# Fitting a minibinder to a DUF4926 domain

How can a helical binder cover exposed hydrophobic side chains while accommodating the charges and backbone groups between them? That is the chemical problem posed by this site on a DUF4926 domain-containing protein, a surface of strands and loops. All structures and outcomes here are computed rather than measured, with effects on binding judged from predicted complexes.

Target: MTLATCTGSKIACFEFMEDYHTTAITNQYITVITRDGIAWHVPVYDGDTYEVTDSDGNTAIFVV

Starting 93-residue minibinder: SSPEEQLRVLVDQAVSSGLSTAEAIQQMARELFRRNRFSPADIAGASEEVRRALADMVKSIKRAIAEGRMSPREIFRMTAGHLLRIYRLLRAA

Backbone model:
């Protein structure tokens, strides 16, 4: 199972330099699993980085 | 103390930590930025250059662990080099 590393987050459930399980990796997005088991759809941002924005405008960034 | 000296200490602490290599590296990064008062928000809102440097660091670490050719101490020293660069980019902004 591939791990995504959070390289920055304003989203509370994601911690800087913490690893999260992924269940899907495509050329358009990854699915990142929080510690409490919630799946997040995280679109590709720039080739090999992935960024999600929540409804409050807070971002989290991942590298696989 | 200087970021160079802080990182030298953090490498020694990582070696003696009892943590996995991945956990020790993550703790090194978090501790450096905490001690120098870079919040998670500062890092999340950082420039594209900082974001790229963080991505480069993480990819280099994952590659080094997967290849199994570097000792934990060598990986920690490589990590320290990346962190110093990132620290300097953050200070310059």
């Amino acid at each position: 199972m591939t791990l995504a590393t959070c390289t920055g987050s304003k989203i509370a459930c994601f911690e800087f330099m913490e690893d999260y399980h992924t269940t899907a990796i495509t050329n358009q997005y990854i699915t990142v699993i929080t510690r409490d088991g919630i799946a997040w759809h995280v679109p590709v941002y720039d080739g090999d980085t992935y960024e999600v924005t929540d409804s409050d405008g807070n971002t989290a960034i991942f590298v696989v | 103390s200087s970021p160079e000296e802080q990182l030298r200490v953090l490498v020694d602490q990582a070696v003696s930590s009892g943590l996995s290599t991945a956990e020790a590296i993550q703790q090194m990064a978090r501790e450096l930025f905490r001690r120098n008062r870079f919040s998670p928000a500062d890092i999340a809102g950082a420039s594209e250059e900082v974001r790229r440097a963080l991505a480069d660091m993480v990819k280099s670490i994952k590659r080094a662990i997967a290849e199994g050719r570097m000792s934990p101490r060598e990986i920690f020293r490589m990590t320290a080099g990346h962190l110093l660069r990132i620290y300097r980019l953050l200070r310059a902004a």

Each mutant is built on, and compared with, the best design so far, called the baseline. Mutations are always in the binder, and target residues are marked as such.

## Helix 3 and the target's strands

Binder V58, in helix 3, rests against target T5, M17 and V63. What does the longer side chain of V58->M do? The ranking hardly moves, so the baseline stays. Methionine keeps those partners and adds target T7, but binder M57 loses target M17, perhaps cancelling any benefit.

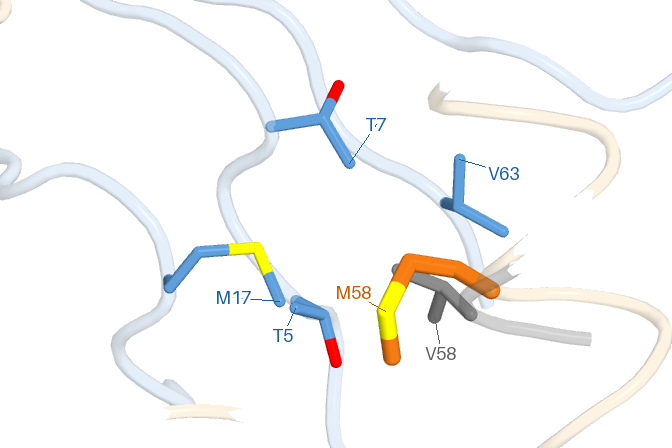
V58->M beside target T5, T7, M17 and V63, with the old side chain gray, the new one orange and target residues blue. Dashes in these pictures mark polar contacts in a single prediction; some don't hold up in repeat predictions, and the text doesn't count them.

Binder A44, in a loop, touches target S9 and K10. Binder K62, in helix 3, hydrogen-bonds to target T5 and the L3 backbone and lies against target V64. How does A44->Q/K62->L fare? It ranks far worse. Glutamine adds contact with target G8 and hydrogen bonds to target S9 and T59, while leucine finds no lasting partner. Losing lysine's bonds is a plausible cause, though the two mutations are not separated here.

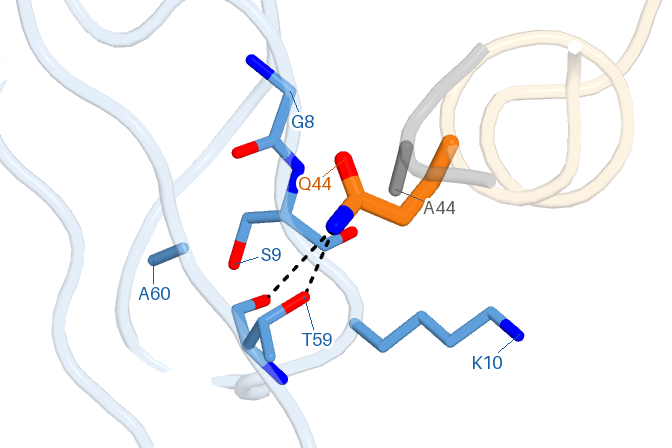
A44->Q with target G8, S9, K10 and T59.

What if V58->A shortens the side chain between target T5, M17 and V63? The predicted loss is large. Alanine reaches only target T5, binder Q26 and A29 stop packing against target M17, and Q26 loses its bond to target D19. Valine's bulk seems to support the neighboring contacts too.

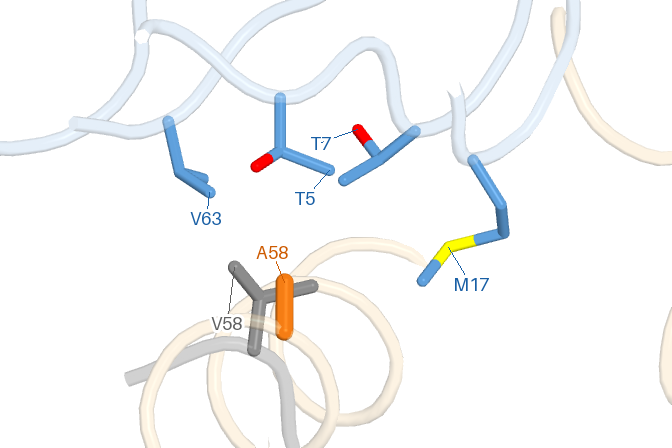
V58->A with target T5, M17 and V63.

How does the same trio of target residues receive the positive charge of V58->R? This mutant is expected to be a far weaker binder. It has no reliable modelled placement, so contacts cannot explain the result, but burying a long, charged side chain here is probably costly.

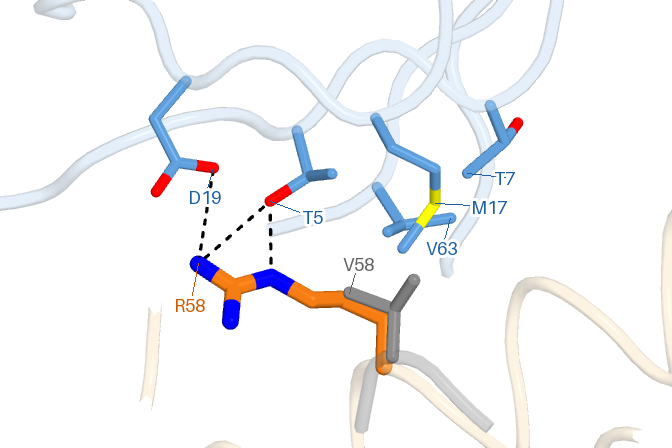
V58->R with target T5, M17, D19 and V63.

K62->S puts a small polar residue where lysine meets target L3, T5 and V64. What follows? The modelled interaction gets weaker. Serine holds no consistent contact, suggesting that this position needs reach as well as a hydrogen-bond donor.

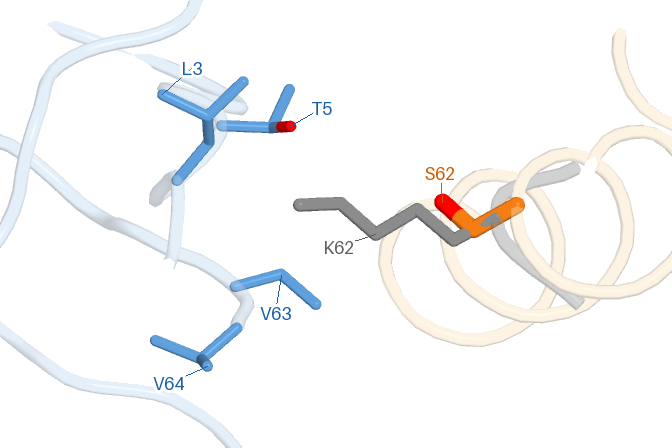
K62->S with target L3, T5 and V64.

And if V58->Y offers an aromatic ring to valine's partners, target T5, M17 and V63? The modelled interface deteriorates sharply. No dependable arrangement emerges to show why, although a rigid ring may not fit where flexible methionine does.

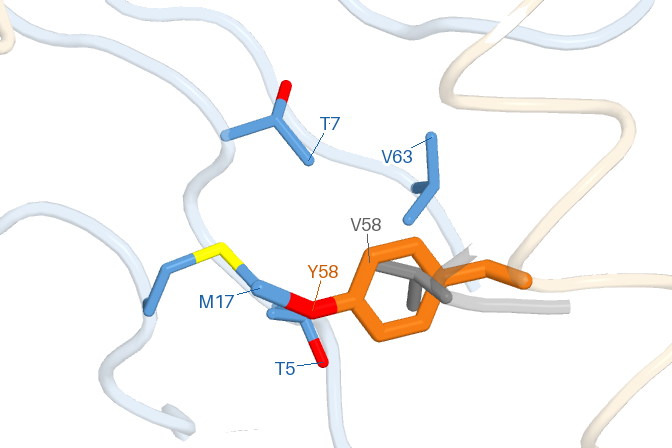
V58->Y with target T5, M17 and V63.

## Helix 2, the binder loop and the surface around target F16

Binder R30, in helix 2, hydrogen-bonds to the backbone of target F16 and M17 and forms a salt bridge with target E18. What comes of R30->V? It brings a predicted gain and becomes the baseline. Valine only grazes target F16, but binder A29 now meets that ring, and binder Q26 trades its bond to target D19 for bonding and packing with target E18. The neighbors may settle more favorably, though the contacts do not fully explain the gain.

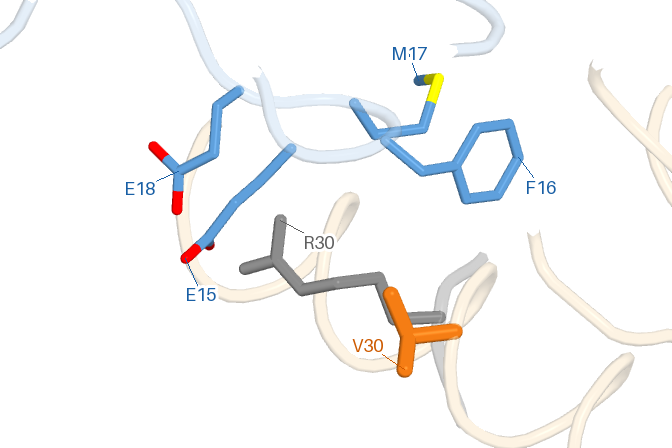
R30->V with target F16, M17 and E18.

In this baseline, binder A44 lies against target G8, S9 and K10. What does A44->Q do alone? It ranks worse. Glutamine hydrogen-bonds to target T59 but, of the earlier partners, keeps only S9. The new bonds apparently do not repay the lost packing.

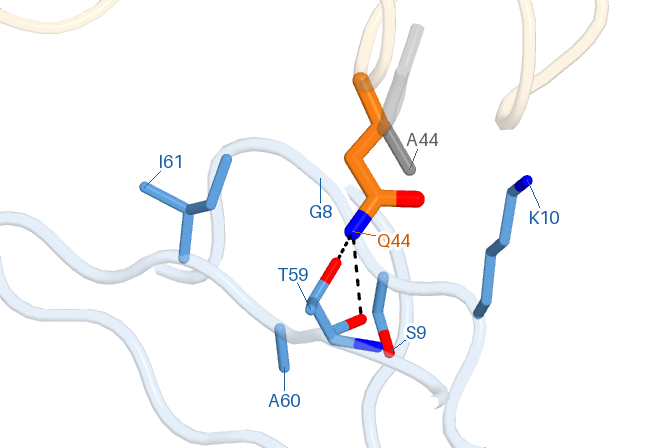
A44->Q with target G8, S9, K10 and T59.

Binder A29 touches target F16 from helix 2. What happens when A29->V enlarges it? The result is a predicted loss. Valine adds target M17, and binder P40 reaches target F16, but binder I43 leaves that ring and binder Q26 stops packing against target E18. The extra bulk may shift how the helix and loop sit.

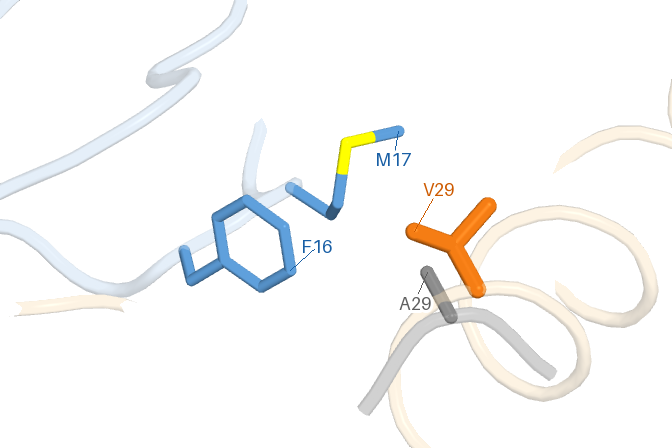
A29->V with target F16 and M17.

Binder Q26, in helix 2, hydrogen-bonds to target E18 and the F16 backbone, and shares target M17 with binder M57 in helix 3. Where does Q26->I/M57->I rank? Far below the baseline. Its placement is too uncertain to read contacts from. Branching near the backbone might crowd target M17, but neither mutation can be singled out.

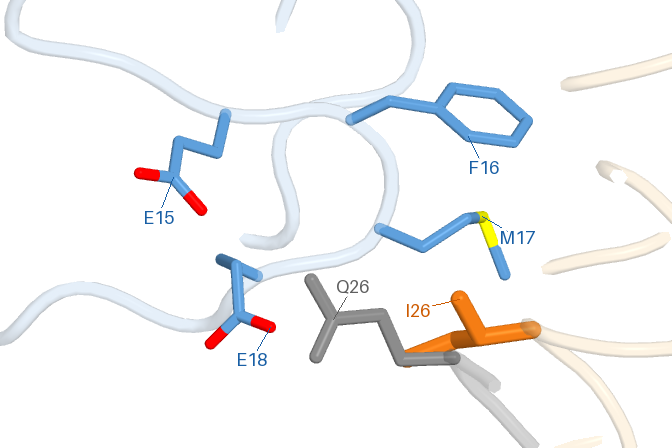
Q26->I with target F16, M17 and E18.

R37->G/A44->F changes two loop residues, an arginine with no regular target partner and the alanine against target G8, S9 and K10. How does the interface respond? The modelled interaction weakens. Glycine makes no lasting contact, phenylalanine exchanges target S9 for T59 and I61, and binder E48 loses a hydrogen bond to target Y45. Either the ring's fit or a more flexible loop could be responsible.

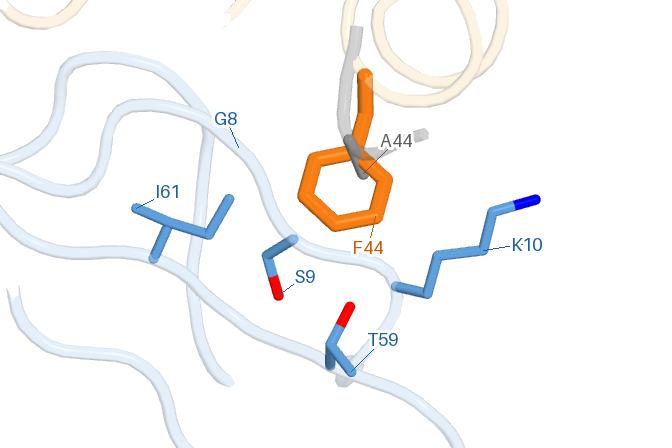
A44->F with target G8, S9, K10, T59 and I61.

What about Q26->I/K62->R, replacing the glutamine beside target F16, M17 and E18 and the lysine beside target L3, T5 and V64? A much weaker binder is expected. Arginine preserves lysine's contacts and adds a bond to the backbone of target V63, while isoleucine touches only target M17. Suspicion falls on isoleucine, now present in two large losses, but it is not tested alone.

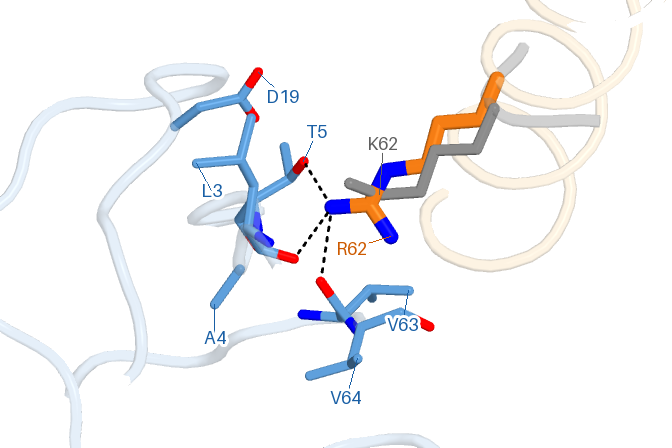
K62->R with target L3, T5, V63 and V64.

## The charged rim around target K10 and Y45

Binder G45, in the loop, skims target K10. Binder R51, in helix 3, lies along target Y45 and I61 and pairs with target E51. What does G45->E/R51->M yield? The modelled interface deteriorates. Glutamate gains a salt bridge to target K10, but methionine retains only target I61, and binder A44 loses target G8. The new charge pair may be worth less than arginine's contacts.

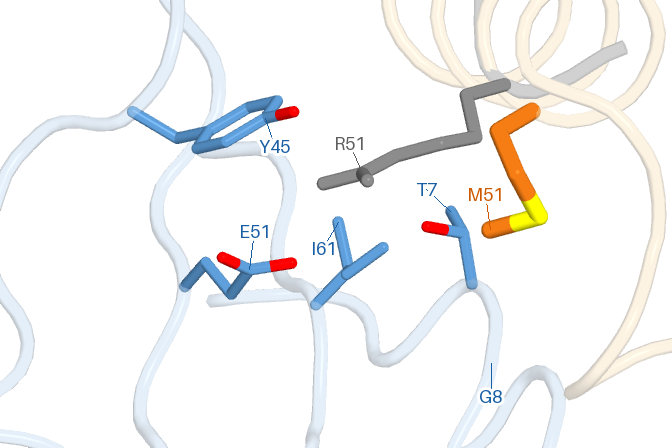
R51->M with target Y45, E51 and I61.

A41->Y/R51->L replaces that same arginine along with a loop alanine that just brushes target K10. How does this pair compare? It ranks worse than the baseline. Tyrosine settles against target K10, and leucine keeps only target I61. Both mutants lacking R51 give up its contacts with target Y45 and E51, a likely cause, although each carries a second mutation.

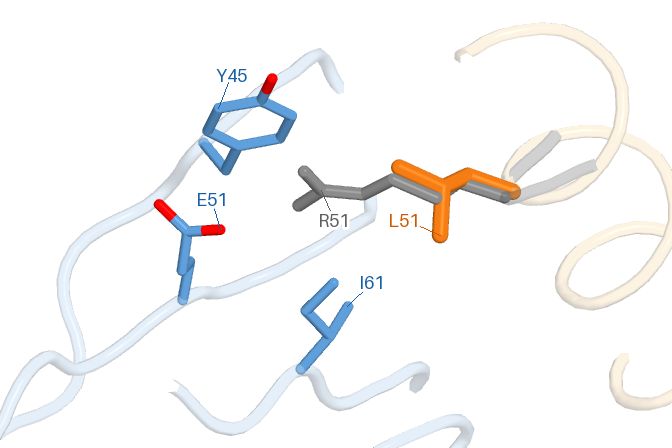
R51->L with target Y45, E51 and I61.

Binder E48, in helix 3, touches and hydrogen-bonds to target Y45 while sitting near the like charge of target D46. What is the effect of E48->L? The ranking is essentially unchanged, and glutamate stays. Leucine makes only glancing contact with target D46, and binder R52 loses its salt bridge to target D48. Relief from repulsion may balance the lost bonds.

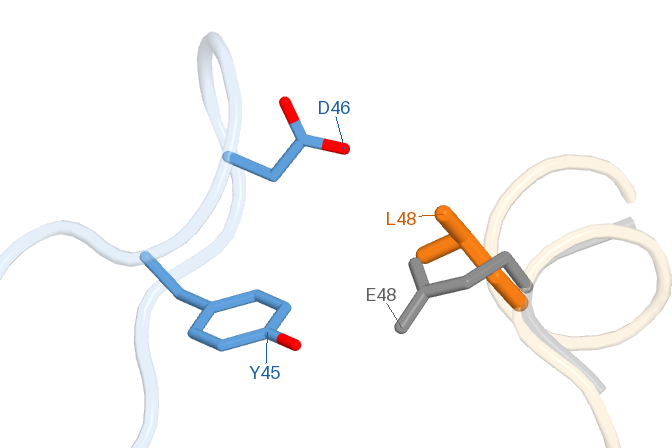
E48->L with target Y45 and D46.

## The patches at target T59 and M17

Q26->A/A44->H shrinks the residue beside target F16, M17 and E18 and enlarges the one against target G8, S9 and K10. Which way does it go? The modelled interaction gets stronger, and both mutations join R30->V in the baseline. Alanine keeps only target M17, and binder A29 loses target F16. Histidine retains all three earlier partners, adds target T59 and I61, and hydrogen-bonds to target S9 and T59. Its compact polar ring plausibly combines packing with bonding, but the credit belongs to the pair.

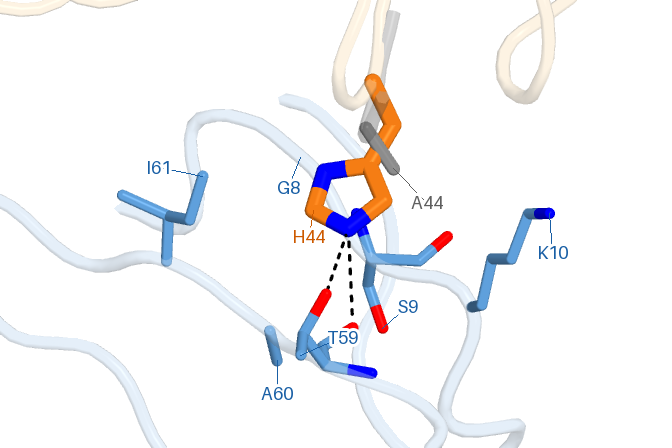
A44->H with target G8, S9, K10, T59 and I61.

Binder V30 scarcely reaches target F16. What happens when V30->R restores arginine in this setting? The mutant ranks about level, so valine remains. Arginine bonds to the backbone of target F16 and regains the salt bridge with target E18, perhaps only repaying the cost of shedding water. Valine's earlier advantage seems to depend on the surrounding residues.

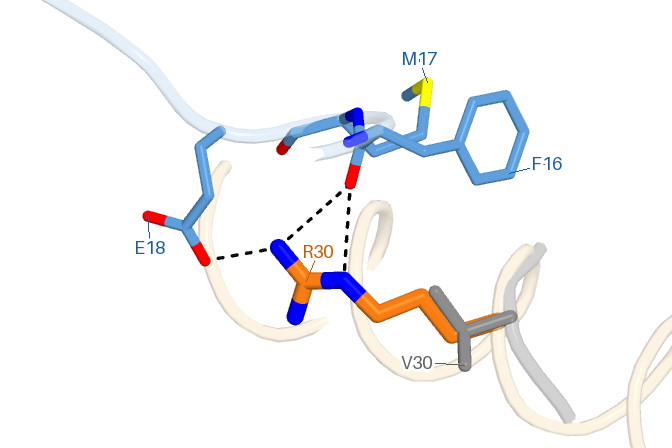
V30->R with target F16, M17 and E18.

## The whole interface

The best design carries Q26->A/R30->V/A44->H. It ranks far better than the start, and its interface is predicted with confidence.

Final sequence: SSPEEQLRVLVDQAVSSGLSTAEAIAQMAVELFRRNRFSPADIHGASEEVRRALADMVKSIKRAIAEGRMSPREIFRMTAGHLLRIYRLLRAA

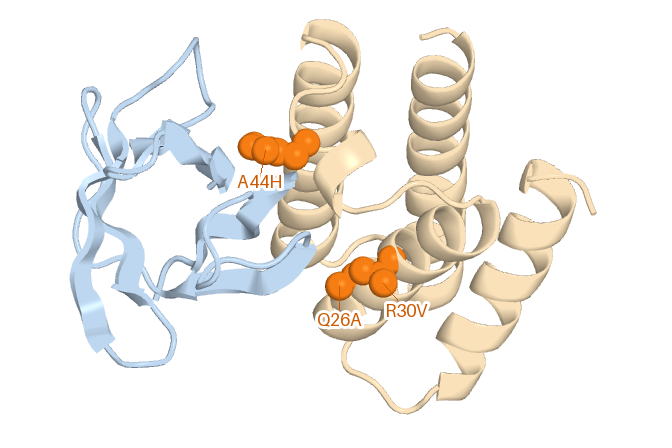
The final complex, with the target pale blue, the binder pale orange and side chains that differ from the start as orange spheres.

What does this target want from a binder? The predictions favor a medium-sized hydrophobic residue at binder position 58, valine or methionine, against target T5, M17 and V63. Alanine, arginine and tyrosine there all bring large predicted losses. Nearby, binder F33, I43 and L54 cover target F16, though none is varied, while binder A26 and M57 cover target M17.

Around that center, the predictions favor long, positive side chains: lysine at binder position 62 to reach target L3 and T5, and probably arginine at 51 to span target Y45, I61 and E51. They also favor histidine at binder position 44 together with alanine at 26, while position 48, and position 30 in the final setting, tolerate the alternatives tried. They argue against valine at 29, glutamine at 44, serine at 62 and, less certainly, isoleucine at 26, and against adding a contact at the expense of the packing around it.